Swapping residues in a nanobody against a putative lactoylglutathione lyase relative

The target is a putative enzyme related to lactoylglutathione lyase, from Pseudomonadota.

Target sequence: MQIEKFGIILNTEQYAACVSFYRDALQLEVLFEKDTEEERLTCFDLGGVYLMVEPGGRASASGKPPADCPSKLRFNVADVEAAVAELARRGVRAELRRRPWGITAEFHDPDGNRCALREVAGFGA

The site spans two helical stretches of the target, A17 to A25 and E81 to R90, along with the G91 to R93 loop and nearby strand and loop residues. All structures here are models, and every verdict on binding is a prediction from the computed interface, not a measurement.

Starting nanobody: QVQLVESGGGMVQPGGSLRLSCAASGFTLDDYTLSWVRRAPGKGPEWVSTIIGGENLTDYADSVKGRFTISRDNAKNTLYLQMNSLKPEDTALYYCAKFEYTPAGLEEYWGQGTQVTVSS

Backbone model:
Amino acid sequence: MQIEKFGIILNTEQYAACVSFYRDALQLEVLFEKDTEEERLTCFDLGGVYLMVEPGGRASASGKPPADCPSKLRFNVADVEAAVAELARRGVRAELRRRPWGITAEFHDPDGNRCALREVAGFGA
Amino acid sequence: QVQLVESGGGMVQPGGSLRLSCAASGFTLDDYTLSWVRRAPGKGPEWVSTIIGGENLTDYADSVKGRFTISRDNAKNTLYLQMNSLKPEDTALYYCAKFEYTPAGLEEYWGQGTQVTVSS
């Protein structure tokens, strides 16, 4: 088969909060949205991959462990500390992790789904 | 109940200095991210500086880098903005603000603001 487009569907209990988080805090570009009797969703661009946020799912206020959320959305950025500061001023608390191989940051969306930042430098090396 | 109260504003000549204070109550200041935001006459809000809770990280708008310093005193639960080399374009109402994403969405807390006026 030929895969023409790829994406992730994220089912969220706290739909409005999650949409605001991805749109306003992470500043992801909205590709399209639907709000009809049959469909409510917001679709974001992740740089050639889509993230479609839909109602459904189950939130955890304390954050989900890997057993409850085996996937993690990782955003590779040029400067993790700068990105943490930008997220912080928009109300997102991200925990910096300083490792011998680089700097990462960990955070959760409003449903408690796992997110991270990592430096783009050295990806694949 | 979260409260933020700004003080230390006033009138100053160009090139002068001021130190703004933000007294926080209802939460422990060192655990949370706090920002200074200003609103110049006839303009919308402009982010000035942020200090990140739990980390020794600060960030500044380009227009104030090298002139302004954000800091906190955890014993007094107070945030500061040291403003040096002030310019007429720094004239604004300065707010202390706290933003936090929760499961319910974005929560915003603002003080009442303190006026800074820089003129000859």

At the start, binder T33 in CDR1, framework W47, and T50, I52 and D59 in CDR2 lie along the target helix from V84 to R89. In CDR3, binder Y101 reaches between the two helical stretches. Each round makes one swap in the reference, meaning the best design so far.

1. D59T, in CDR2, leaves predicted affinity about level. Aspartate and threonine both rest against target A85, so this contact does not appear to need a negative charge. The reference keeps D59.

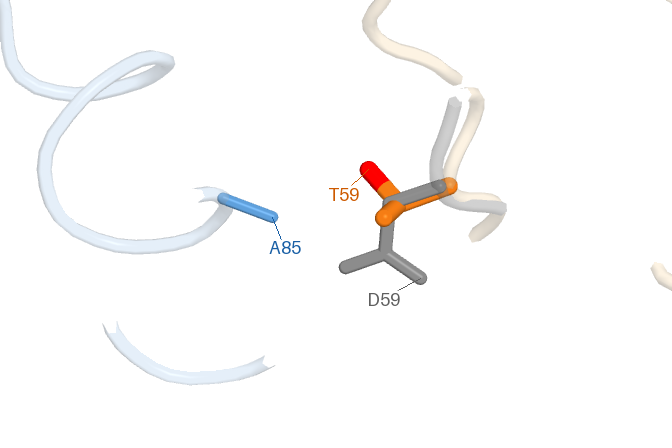
D59T beside target A85, with the old side chain in gray, the new one in orange and target residues in blue. In every panel, a dashed line is a polar contact in that particular model; the text goes by what most predictions agree on, which may be fewer bonds.

2. F99Y, in CDR3, is strongly disfavored by the calculation. The phenylalanine only grazes target R89, R90 and G91, yet with tyrosine the nanobody cannot be placed reliably. Such light contacts do not explain the result, though the added hydroxyl may lack room or a polar partner. F99 stays.

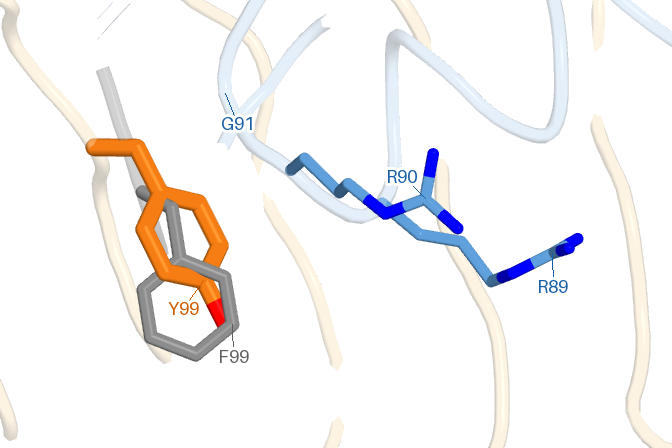
F99Y with target R89, R90 and G91.

3. Y32N, in CDR1, is predicted to strengthen binding. Both residues make only marginal contact with target R93, so no new interaction accounts for the gain. A small amide may simply sit more comfortably beside the arginine than a bulky ring does. Y32N joins the reference.

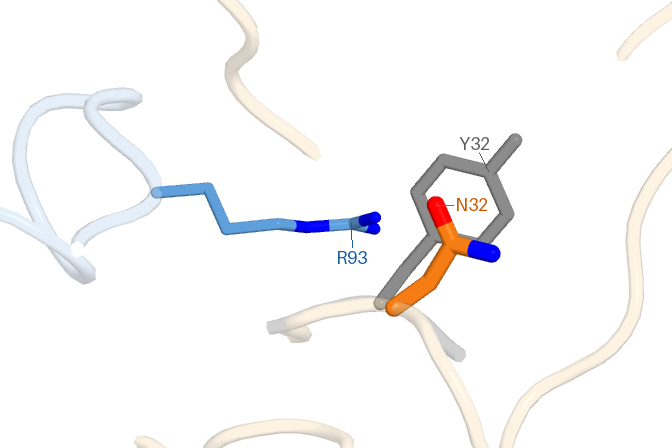
Y32N next to target R93.

4. With Y101F, in CDR3, predicted affinity falls. The tyrosine lies against target S20, F21, A25, G91 and V92, hydrogen bonds to both the side chain and backbone of S20, and pairs its own backbone with that of G91. Phenylalanine keeps the packing and the G91 bond, and adds contact with target R90, but loses both bonds to S20. That suggests the hydroxyl contributes something the ring cannot supply, and Y101 is retained.

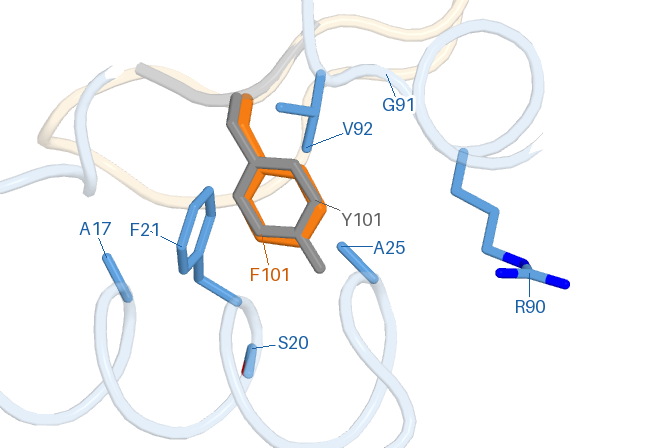
Y101F among target A17, S20, F21, A25, R90, G91 and V92.

5. The CDR3 variant E100P is expected to be a much weaker binder. Glutamate just brushes target G91, while the proline variant has no dependable bound model. Proline restricts the backbone and removes an amide hydrogen, which plausibly distorts the loop right next to binder Y101. The swap is dropped.

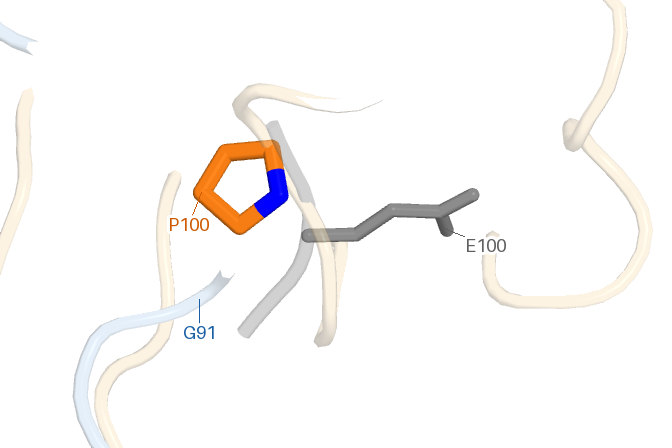
E100P near target G91.

6. Y101G is computed to be highly unfavorable. Glycine removes both the ring that fills the space between the helices and the hydroxyl that reaches target S20, and no trustworthy binding arrangement emerges. Since phenylalanine costs less, the ring's packing probably matters in its own right, though extra loop flexibility could also hurt. The reference is unchanged.

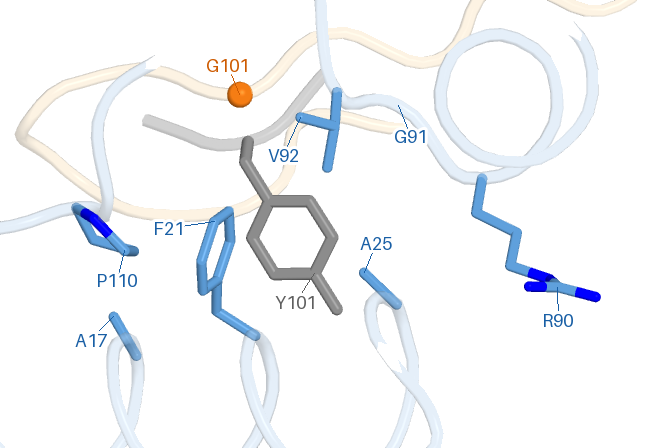
Y101G laid onto the earlier design's pose, with target A17, F21, A25, R90, G91, V92 and P110.

7. F99L comes out roughly neutral in the calculation. Leucine keeps faint contact with target R89 and G91 and loses the one with R90. An aromatic ring therefore seems dispensable at this position, but with nothing gained, F99 remains.

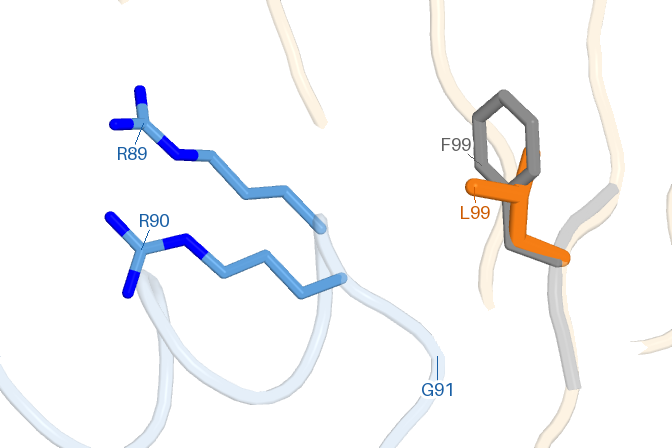
F99L alongside target R89, R90 and G91.

8. Predicted affinity rises with I52V, in CDR2. Valine is one carbon smaller and still sits against target A85 and A88, while binder L57 gains contact with target E81. The trimmed side chain may let CDR2 settle better on this alanine-rich helix face. The reference becomes Y32N/I52V.

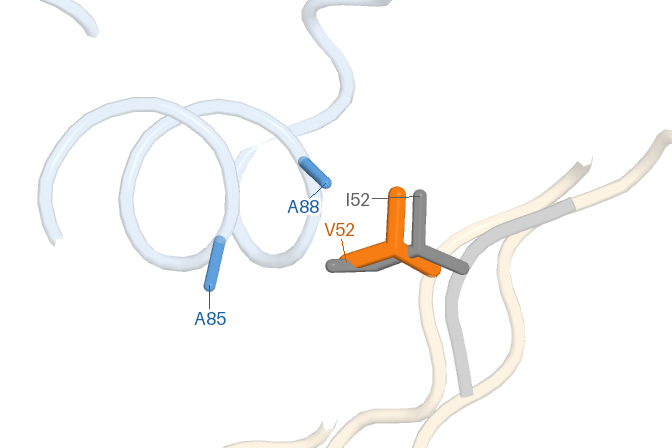
I52V against target A85 and A88.

9. F99L, now tried with V52 present, again makes no appreciable difference to predicted binding. This time leucine skims target R89, R90 and G91 just as phenylalanine does. The tolerance holds in both backgrounds, and the swap is not carried forward.

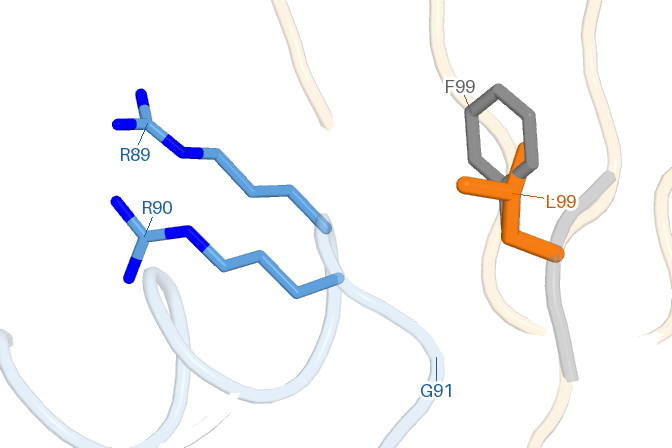
F99L in the V52 background, with target R89, R90 and G91.

10. G53A, in CDR2, is neither favored nor disfavored by the calculation. Glycine has no persistent target contact, and alanine only just reaches target R93. There appears to be room for a methyl group but little for it to do, so G53 stays.

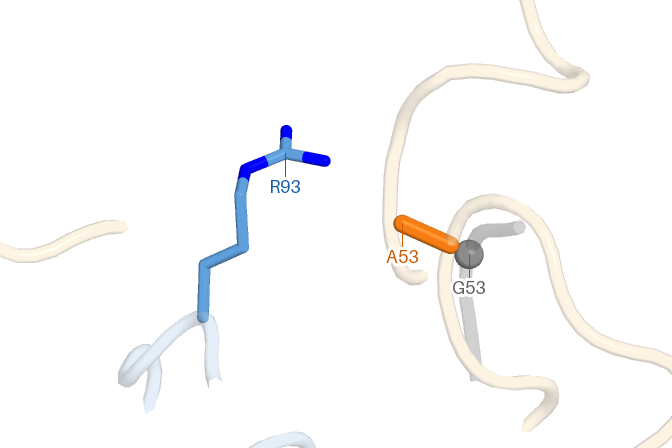
G53A near target R93.

11. L34M, in CDR1, is expected to bind about as well as the reference. Neither residue steadily contacts the target. This position usually points into a nanobody's core, where one hydrophobic side chain can often replace another. L34 is kept.

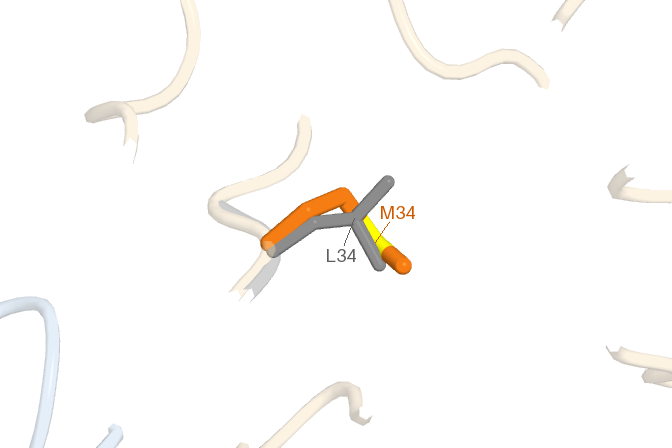
L34M, with no target residue close enough to be drawn.

12. L106K, in CDR3, is predicted to weaken binding. Leucine lightly touches target R90 and G91, whereas lysine grazes only R90. Binder Y101 picks up packing against R90, evidently without making up the loss. A positive charge near that arginine is one likely cost, and giving up a hydrophobic side chain is another. The reference retains L106.

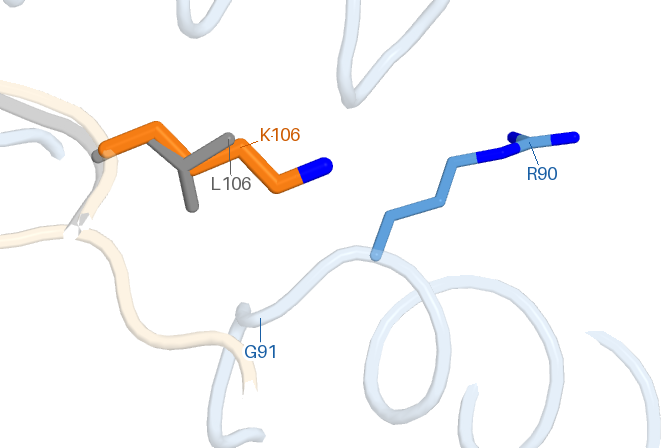
L106K with target R90 and G91.

13. D31L, in CDR1, has little effect on predicted affinity. Binder residue 31 hydrogen bonds to target R93 through its backbone both before and after the swap. That probably explains why such different side chains are interchangeable here. D31 remains.

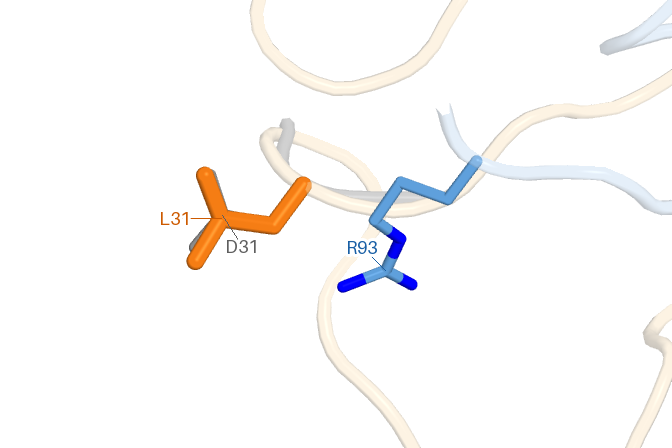
D31L beside target R93.

14. Predicted affinity falls sharply with Y101N. The tyrosine's network around target S20, F21 and V92 gives way to a complex that cannot be modeled with confidence. Asparagine can form hydrogen bonds, but it is presumably too short to reach S20 and too small to replace the ring. Y101 stays.

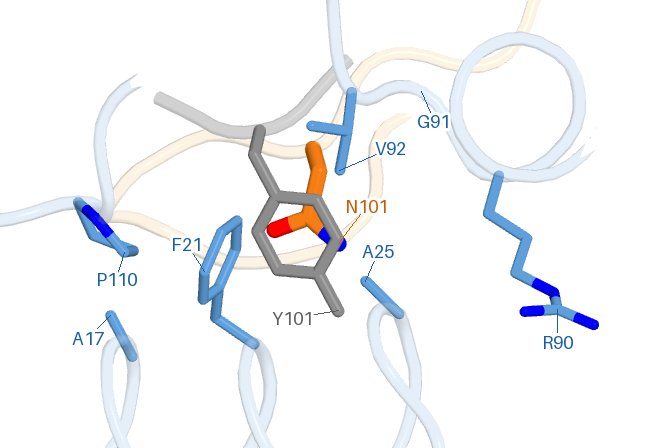
Y101N among target A17, F21, A25, R90, G91, V92 and P110.

15. G105Y, in CDR3, is computed to be very unfavorable. Glycine and tyrosine each make only slight contact with target A17, so the contacts leave this unexplained. The loop may need a backbone shape that glycine adopts easily, or it may lack space for a large side chain. The swap is discarded.

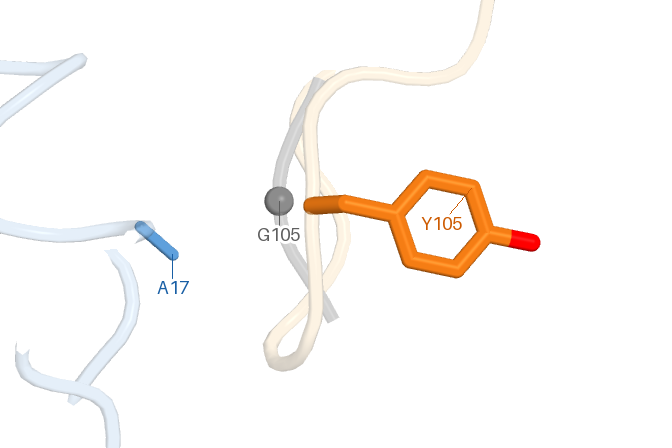
G105Y near target A17.

16. T33N, in CDR1, is favored by the calculation. Asparagine keeps threonine's contact with target A88 and adds a hydrogen bond to the backbone of target V92. The surroundings shift too: binder T50 now meets target A88 while binder V52 leaves it, and binder L57 and P103 gain target A85 and Q14, respectively. The longer amide reaching the target backbone is a reasonable explanation, possibly helped by this repacking. T33N enters the reference.

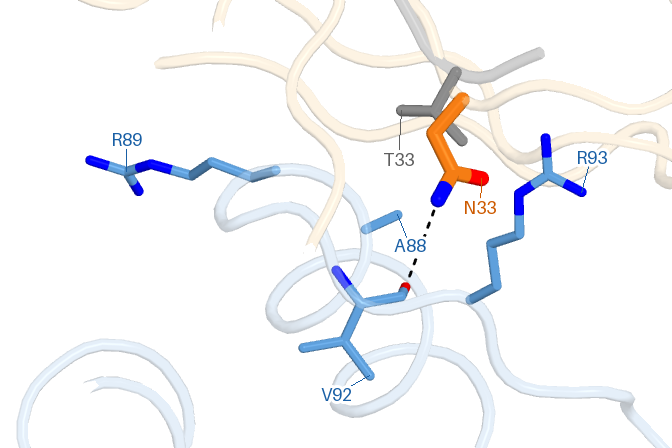
T33N with target A88, R89, V92 and R93.

17. G105E is predicted to weaken binding greatly. Glutamate, like glycine, hardly touches target A17, so again the contacts offer no explanation. With an acidic and an aromatic replacement both faring badly, losing glycine's small size or backbone freedom is a likelier cause than charge. G105 is kept.

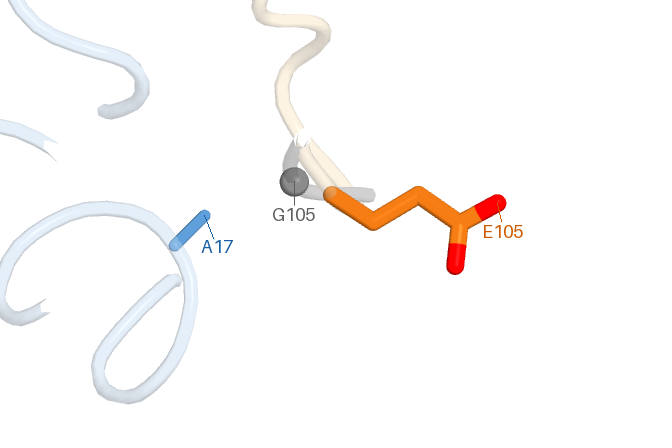
G105E near target A17.

The best design overall is Y32N/T33N/I52V. It is expected to be a far stronger binder than the starting nanobody, and its interface is modeled with confidence.

Final nanobody: QVQLVESGGGMVQPGGSLRLSCAASGFTLDDNNLSWVRRAPGKGPEWVSTIVGGENLTDYADSVKGRFTISRDNAKNTLYLQMNSLKPEDTALYYCAKFEYTPAGLEEYWGQGTQVTVSS

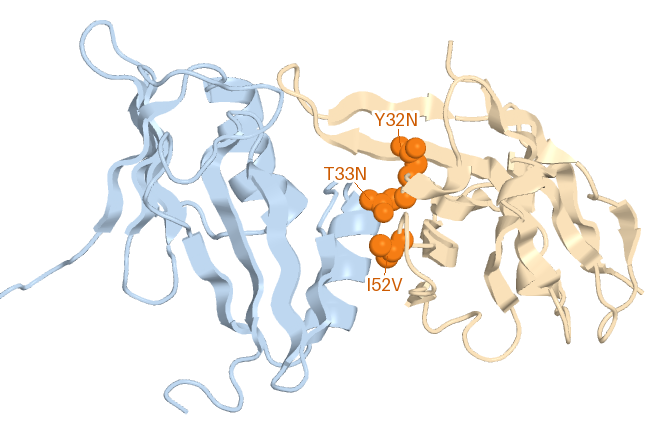
The whole final complex, with the target in pale blue, the binder in pale orange and the side chains of Y32N/T33N/I52V as orange spheres.

For this target, the predictions favor a tyrosine at binder position 101, with its ring against target F21, A25 and V92, its hydroxyl bonded to S20 and its backbone paired with G91. Along the target helix from E81 to R89, binder W47, T50, V52 and L57 supply the packing, and valine is preferred to isoleucine at 52.

Beside the target's V92 and R93, the predictions favor small amides. In the final model, binder N33 bonds to the V92 backbone and binder N32 to R93. Acidic binder residues also meet the target's arginines, E100 pairing with R93 and E55 with R98, although no swap isolates the value of those salt bridges. Binder K98 puts a like charge near target R93 and is untested.

The calculations disfavor losing the ring or hydroxyl of binder Y101, and they disfavor tyrosine at 99, proline at 100, lysine at 106 and large side chains in place of G105. Several of those CDR3 positions hardly touch the target, so light contact is no guarantee that a residue is free to change. The swaps tried at 31, 34, 53 and 59, like leucine at 99, are tolerated but bring no predicted gain.